Student: A lone phenylalanine sits among the leucines, methionines and charged residues of this site on tRNA-specific adenosine deaminase from Alphaproteobacteria.

The target sequence is: MFMVQALEQALQAFRSEEVPVGAVIVNRATRTVLTSAYNQVEKTANPIYHAEIIAINQACNLLGSKYLYGHDIYVTLEPCTMCATALAYARVDRIFFGAYDKKFGALENGVRLFYNTVIYHKPEIYGGIMELQSKKLLQKFFDNLRKKNKQIILS

The starting minibinder, 90 residues long, is: EDFDEDEVREELEEEQREVEEEREDDEPVLIAALYRVGDDAYLFFAQFDEDGDFEFIRAPLDAEEAIATFELMVEVFGDDENVVLLEIDR

Predicted starting complex, target first:
Amino acid sequence: MFMVQALEQALQAFRSEEVPVGAVIVNRATRTVLTSAYNQVEKTANPIYHAEIIAINQACNLLGSKYLYGHDIYVTLEPCTMCATALAYARVDRIFFGAYDKKFGALENGVRLFYNTVIYHKPEIYGGIMELQSKKLLQKFFDNLRKKNKQIILS
Amino acid sequence: EDFDEDEVREELEEEQREVEEEREDDEPVLIAALYRVGDDAYLFFAQFDEDGDFEFIRAPLDAEEAIATFELMVEVFGDDENVVLLEIDR
């Protein structure tokens, strides 16, 4: 359901020539989107401005709280270690993600952060939600980037 | 409005099967379909998963949001042979 709105944010990132990752933070009780964000690493020249980090920051500001109890996040790509840790610090209830990231993902791949006992808050994790849509978008982005880089090298 | 989501599901499942039958490529095919009904619009996604089961998603978007999202899909995927973009008037 809410992954469609995260996908719309990822499409906006694509148009902005950002890695196409989108995220929404949802109030569980009201079933309403609290915040939405997309990746802004290139636009801001800031390597930590992933969709999840921006969404957490917006949500905490709107609520006036450092914690997001009672909220879920939907993100189109498996969170990396940085974002997974940030989500734990923010105390989100559940993480829903789209495409798996074998290279930089940290939930079901890589370090698998929440299977370690040292993290005191562990969100529930659900992957593969609208996976094909997110995967095709990412594939399209990186295929375009590869073609652009080949043209630069050859000219 | 006389919009029947079960009929849409059946139509998109049939379309998906026809597309899969005609292709020699085994890449997964995504259908994104915008249904226009009077002044209303509805966005759907349809696909077969890796087990061959049909997946069908109604986007929880109002008409303006559905149209805008579909137009972004066209802009991004208009030249992708493994994404079928349908606009259907009812």
């Amino acid at each position: 359901m809410f992954m469609v709105q995260a996908l719309e944010q990822a499409l906006q990132a694509f148009r902005s020539e950002e890695v196409p990752v989108g995220a929404v933070i949802v109030n569980r009780a009201t079933r309403t989107v609290l915040t939405s964000a997309y990746n802004q690493v290139e636009k801001t020249a800031n390597p930590i401005y992933h969709a999840e980090i921006i969404a957490i920051n917006q949500a905490c500001n709107l609520l006036g709280s450092k914690y997001l109890y009672g909220h879920d996040i939907y993100v189109t790509l498996e969170p990396c270690t940085m974002c997974a840790t940030a989500l734990a610090y923010a105390r989100v209830d559940r993480i829903f993600f789209g495409a798996y990231d074998k290279k930089f993902g940290a939930l079901e791949n890589g370090v698998r952060l929440f299977y370690n006992t040292v993290i005191y808050h562990k969100p529930e994790i659900y992957g593969g939600i609208m996976e094909l849509q997110s995967k095709k978008l990412l594939q399209k982005f990186f295929d375009n980037l590869r073609k652009k880089n080949k043209q630069i090298i050859l000219s | 409005e006389d919009f029947d989501e079960d009929e849409v599901r059946e139509e998109l499942e049939e379309e998906q099967r026809e597309v899969e039958e005609e292709r020699e490529d085994d890449e997964p095919v995504l259908i994104a379909a915008l249904y226009r009904v009077g002044d209303d619009a509805y966005l759907f996604f349809a696909q077969f998963d890796e087990d061959g089961d049909f997946e069908f998603i109604r986007a929880p978007l109002d008409a303006e949001e559905a149209i805008a999202t579909f137009e972004l899909m066209v802009e991004v995927f208009g030249d992708d042979e493994n994404v079928v973009l349908l606009e259907i008037d009812r």

How do they meet?

Tutor: The binder's strands, second helix and loops lie against a mostly helical site. All structures and binding outcomes here are computed, and none is measured. Each trial makes replacements in the template, the best binder so far.

Student: What does Glu75→Leu do in the second helix?

Tutor: Predicted binding is essentially unchanged, so the template stays. Leucine loses the salt bridge to target Arg15 but still rests against it, suggesting that the charge pair is dispensable.

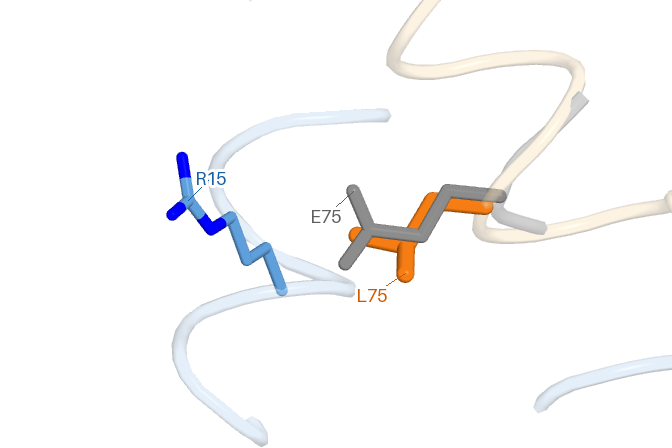
Glu75→Leu beside target Arg15, with the old side chain gray, the new one orange and target residues blue. In every panel, a dashed line is a polar contact in that particular model; some don't hold up in repeat predictions, and the text doesn't count them.

Student: And Phe56→Leu with Ala63→Pro?

Tutor: The pair comes out ahead in the prediction and enters the template. Neither position, in the third strand and second helix respectively, holds a steady target contact before or after. Binder Leu30 gains contact with target Leu132, but the contacts offer no direct explanation.

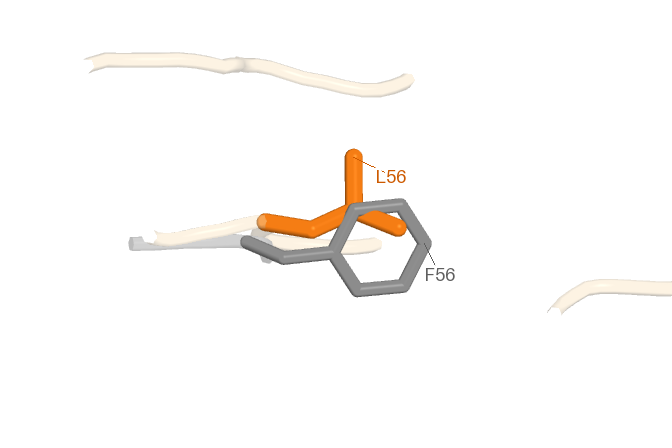
Phe56→Leu, with no target residue near enough to draw.

Student: What about Leu61→Phe, Leu72→Ser and Asn82→Thr?

Tutor: This is expected to be a weaker binder. In a different pose, loop residue 61 loses target Val4, and helix residue 72 keeps target Arg15 but loses Leu11. Loop residue Thr82 gains a hydrogen bond to target Gln133, perhaps too little to repay the lost nonpolar packing.

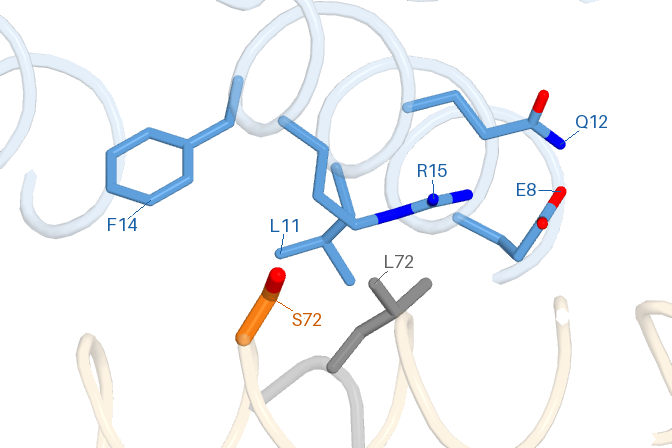
Leu72→Ser with target Glu8, Leu11, Gln12, Phe14 and Arg15.

Student: How do Leu30→Tyr and Leu72→Gln fare?

Tutor: Predicted binding is greatly reduced, and no reliable pose emerges. In the template, first-strand Leu30 meets target Leu132 and Gln133, while Leu72 covers target Leu11 and Arg15. Added bulk at the first or polarity at the second could be responsible.

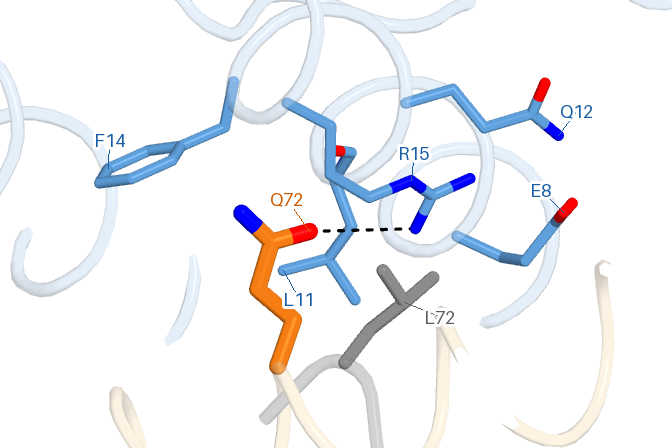
Leu72→Gln with target Glu8, Leu11, Gln12, Phe14 and Arg15.

Student: And Met73→Leu alone?

Tutor: It comes out behind in the prediction. Either side chain reaches target Leu11 from the helix, but the pose shifts, with binder Val29 and Ile31 taking over target Leu132 from binder Pro28 and Leu30. Flexible, unbranched methionine may fit more easily here.

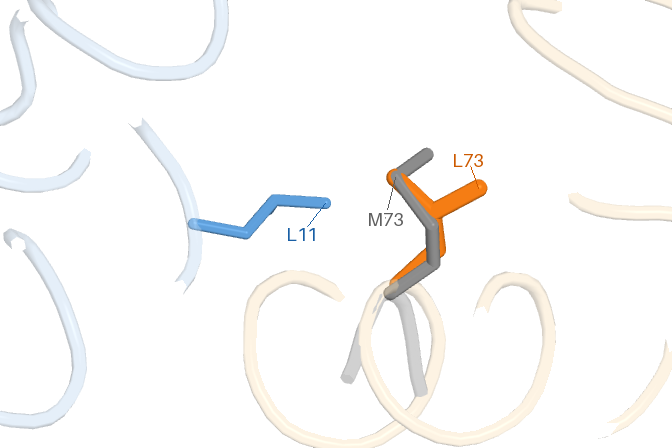
Met73→Leu beside target Leu11.

Student: What happens with Thr69→Tyr and Val83→Glu?

Tutor: Predicted binding is reduced. Helix residue Thr69 only grazes target Glu8 and Leu11, whereas tyrosine lies against both, plus Val4 and Leu7, and hydrogen-bonds to Val4's backbone. Fourth-strand residue 83 adds a salt bridge to its contact with target Lys136. However, binder Arg23 now approaches that like-charged lysine, and binder Gln47 loses target Leu132 and Gln133. Such costs may outweigh the gains.

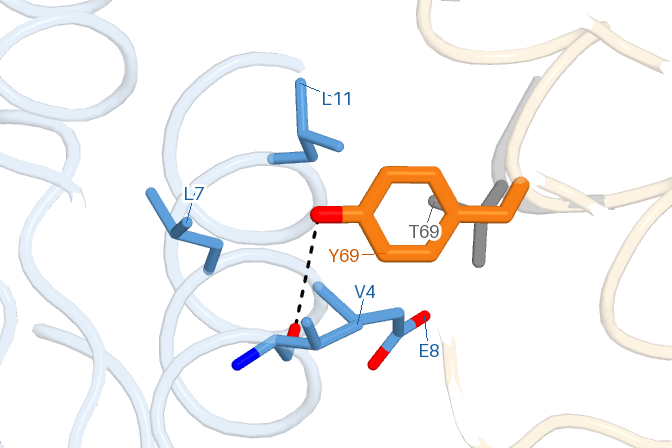
Thr69→Tyr with target Val4, Leu7, Glu8 and Leu11.

Student: What of the trial with Pro28→Glu, Phe45→Tyr and Leu72→Met?

Tutor: A weaker binder is expected. All three positions keep their partners, and loop residue Glu28 adds a salt bridge to target Lys135. Binder Val76 loses target Leu11, which may matter, but no single replacement can be blamed.

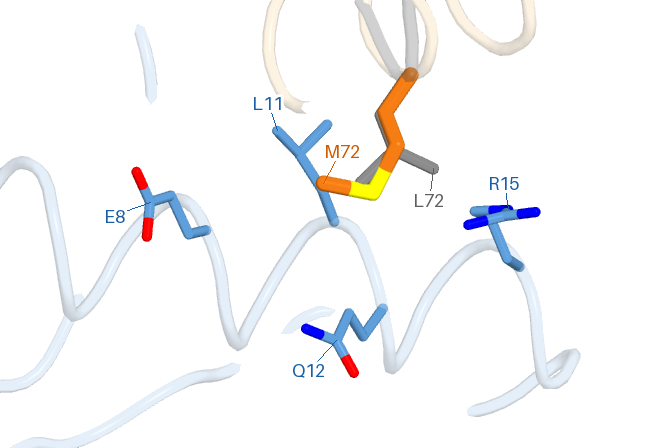
Leu72→Met with target Glu8, Leu11, Gln12 and Arg15.

Student: And Phe45→Asp, Leu61→Arg and Asn82→Arg?

Tutor: They fall far behind in the prediction, leaving the binder's placement uncertain. The template's second-strand Phe45 lies against target Leu7, Met130 and Gln133, and its Leu61 against target Val4. Charges probably suit this largely nonpolar surface poorly, since burying them strips away their water.

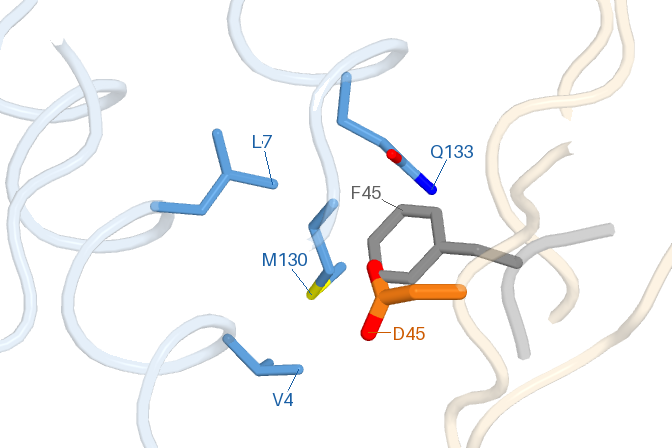
Phe45→Asp with target Val4, Leu7, Met130 and Gln133.

Student: How about Leu72→Met with Val76→Tyr?

Tutor: This is expected to be a much weaker binder, with no trustworthy pose. The template's Val76 extends from the helix to target Leu11 and Phe14, the lone phenylalanine. Tyrosine may be too large there, although Met72, replacing a leucine that also meets target Leu11, could contribute.

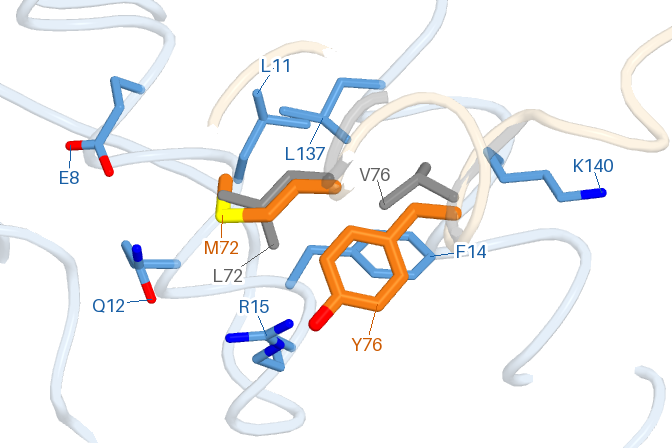
Val76→Tyr and Leu72→Met laid onto the template's pose, with target Glu8, Leu11, Gln12, Phe14, Arg15, Leu137 and Lys140.

Student: What do Pro28→Gln, Pro60→Ala and Asn82→Ser do in the loops?

Tutor: Predicted binding is about level, and the template is kept. In a different pose, residue 28 lets go of target Leu132 and Lys136, residue 60 leaves target Met1 and Val4, and Ser82 hydrogen-bonds to target Gln133. The proline contacts seem replaceable, at least in this combination.

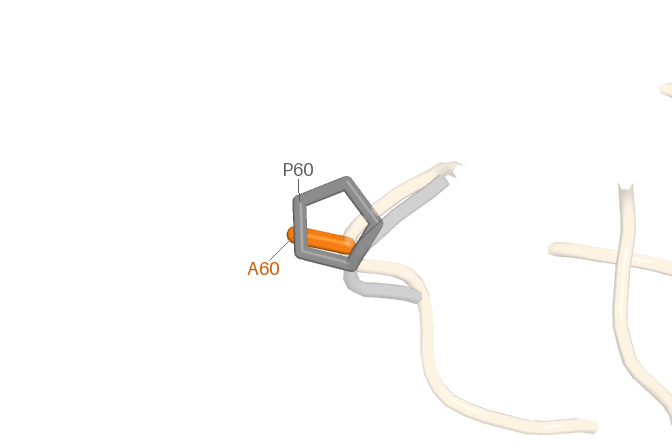
Pro60→Ala, with the old binder laid onto the new pose and no target residue near enough to draw.

Student: And Leu30→Gln, Val76→Ile and Val83→Leu?

Tutor: Predicted binding is sharply reduced, and the binder cannot be placed with confidence. Glutamine puts a polar group where Leu30 meets target Leu132. The other replacements enlarge valines facing target Leu11, Phe14 and Lys136, so crowding is also plausible.

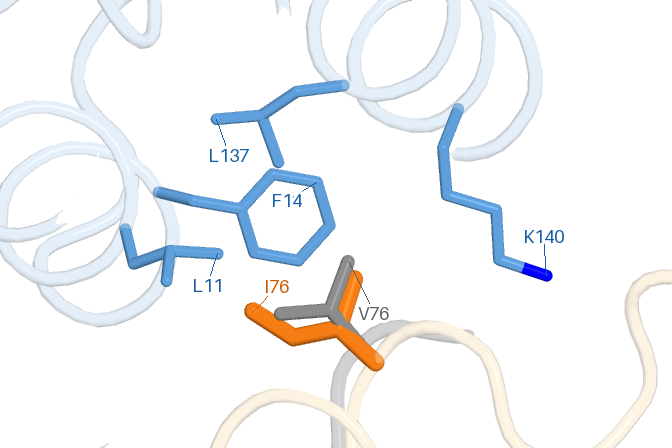
Val76→Ile with target Leu11, Phe14, Leu137 and Lys140.

Student: What does Thr69→Leu do?

Tutor: It is expected to give a stronger binder and joins the template. Leucine settles against target Glu8, which threonine only brushes, possibly using the carbon stretch of the glutamate side chain. Binder Val29 and Ile31 take over target Leu132, with a backbone hydrogen bond from Ile31 to target Gln133. That rearrangement also accompanies Met73→Leu, so it cannot alone explain the gain.

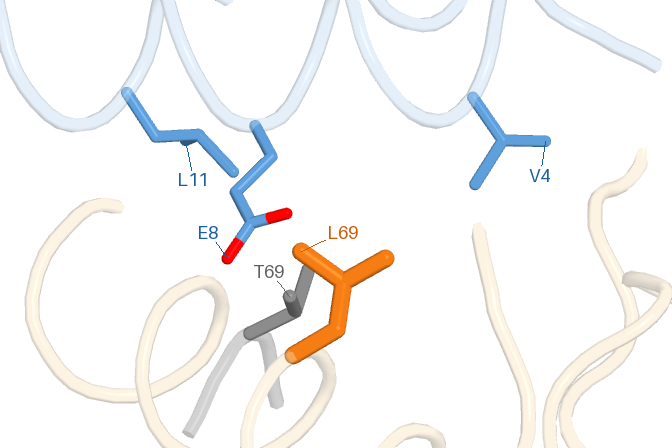
Thr69→Leu with target Val4, Glu8 and Leu11.

Student: How does Phe45→Gln with Val76→Glu compare?

Tutor: It comes out far behind in the prediction, without a dependable pose. The template's Phe45 touches target Val4, Leu7, Met130 and Gln133, and its Val76 touches target Leu11 and Phe14. Making both polar probably undermines two hydrophobic patches at once.

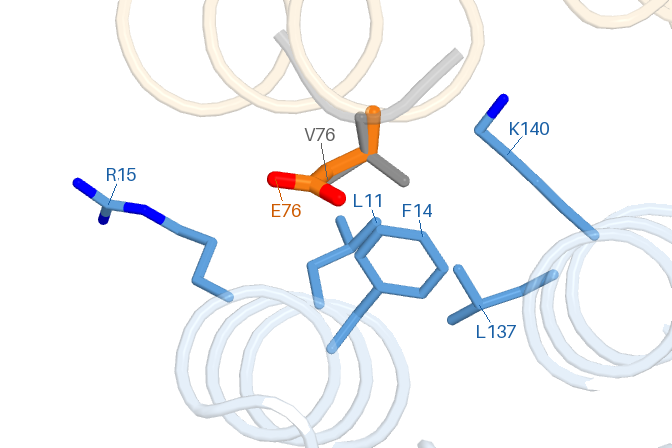
Val76→Glu laid onto the template's pose, with target Leu11, Phe14, Arg15, Leu137 and Lys140.

Student: And Glu75→Pro with Phe77→Leu?

Tutor: A much weaker binder is expected. Residue 75 loses target Arg15 entirely, while residue 77 keeps target Lys140 but loses Lys136 and Leu137. Proline may distort the helix, and leucine may lack the ring's reach; this trial cannot separate the two.

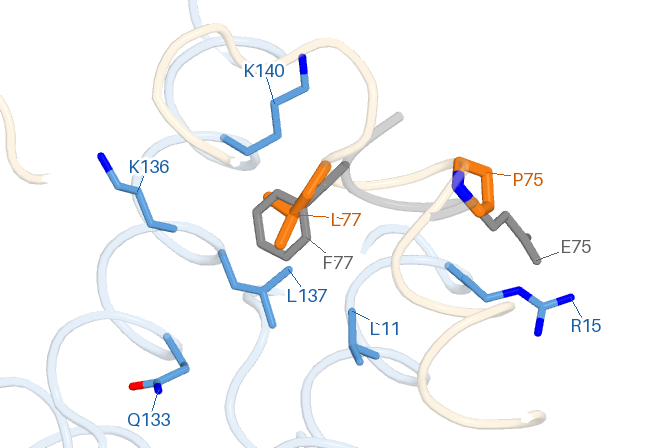
Phe77→Leu and Glu75→Pro with target Leu11, Arg15, Gln133, Lys136, Leu137 and Lys140.

Student: What follows from Ile31→Thr, Ala59→Glu and Met73→Phe?

Tutor: Predicted binding is greatly reduced, and the pose differs. First-strand residue 31 loses target Leu132 and Gln133. Loop residue 59 trades packing against target Val4 for a place near target Glu8, where like charges probably repel. Binder Phe73 makes fuller contact with target Leu11, but its own effect is unclear.

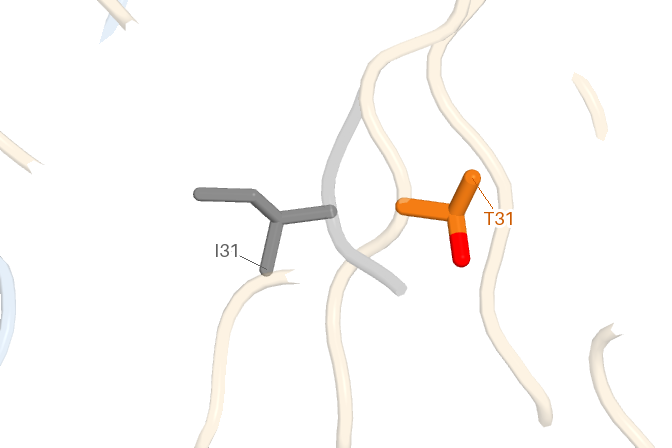
Ile31→Thr, with the old binder laid onto the new pose and no target residue near enough to draw.

Student: What about Glu24→Asp, Ala32→Val and Gln47→His?

Tutor: Predicted binding is improved, and all three enter the template. On the second strand, Gln47 only skims target Met130, whereas histidine rests against target Leu132. Binder Pro28 regains target Leu132 and Lys136 as binder Val29 and Ile31 withdraw. The histidine ring may help, but loop residue 24 and strand residue 32 could act indirectly, despite having no steady target contact before or after.

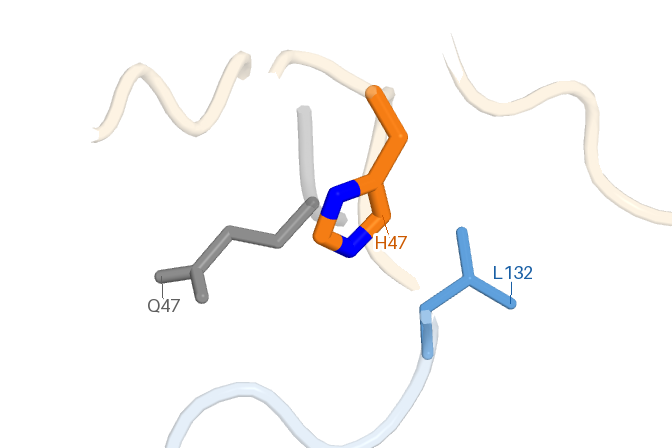
Gln47→His beside target Leu132, with the old binder laid onto the new pose.

Student: And Phe45→Gln alone?

Tutor: It comes out behind in the prediction. Glutamine scarcely reaches target Leu7, Met130 and Gln133, all of which the ring covers. Binder Ala59 and Leu61 also lose target Val4, and binder Met73 loses target Leu11, suggesting that the ring helps seat its neighbors.

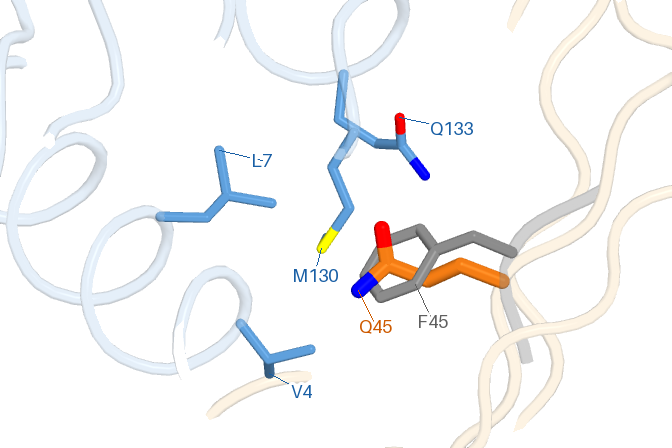
Phe45→Gln with target Val4, Leu7, Met130 and Gln133.

Student: Which design is best overall?

Tutor: The template carrying Glu24→Asp, Ala32→Val, Gln47→His, Phe56→Leu, Ala63→Pro and Thr69→Leu. It is expected to be a much stronger binder than the start, and its interface is predicted with confidence.

Its sequence is: EDFDEDEVREELEEEQREVEEERDDDEPVLIVALYRVGDDAYLFFAHFDEDGDFELIRAPLDPEEAIALFELMVEVFGDDENVVLLEIDR

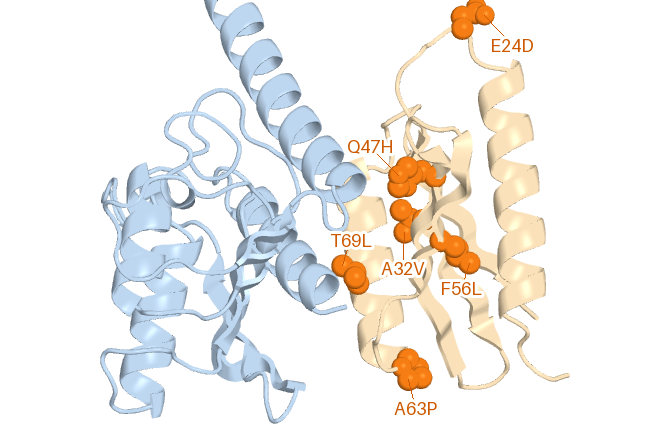
The whole final complex, with the target pale blue, the binder pale orange and side chains that differ from the start as orange spheres.

Student: So what does this target want from a binder?

Tutor: The predictions favor closely fitted, mostly nonpolar side chains. Single replacements support phenylalanine at 45 against target Leu7 and Met130, leucine at 69 against target Glu8, and methionine at 73 against target Leu11. Combined trials suggest, less firmly, Leu30 and His47 by target Leu132, Leu72 over target Leu11, compact Val76 by target Phe14, and aromatic Phe77 reaching target Leu137.

They disfavor glutamine at 45 and combinations that put polar groups on these patches, enlarge residue 76, place proline at 75 or bring an acid near target Glu8. They also give little reason to trade packing for salt bridges, since both designs that add one come out behind.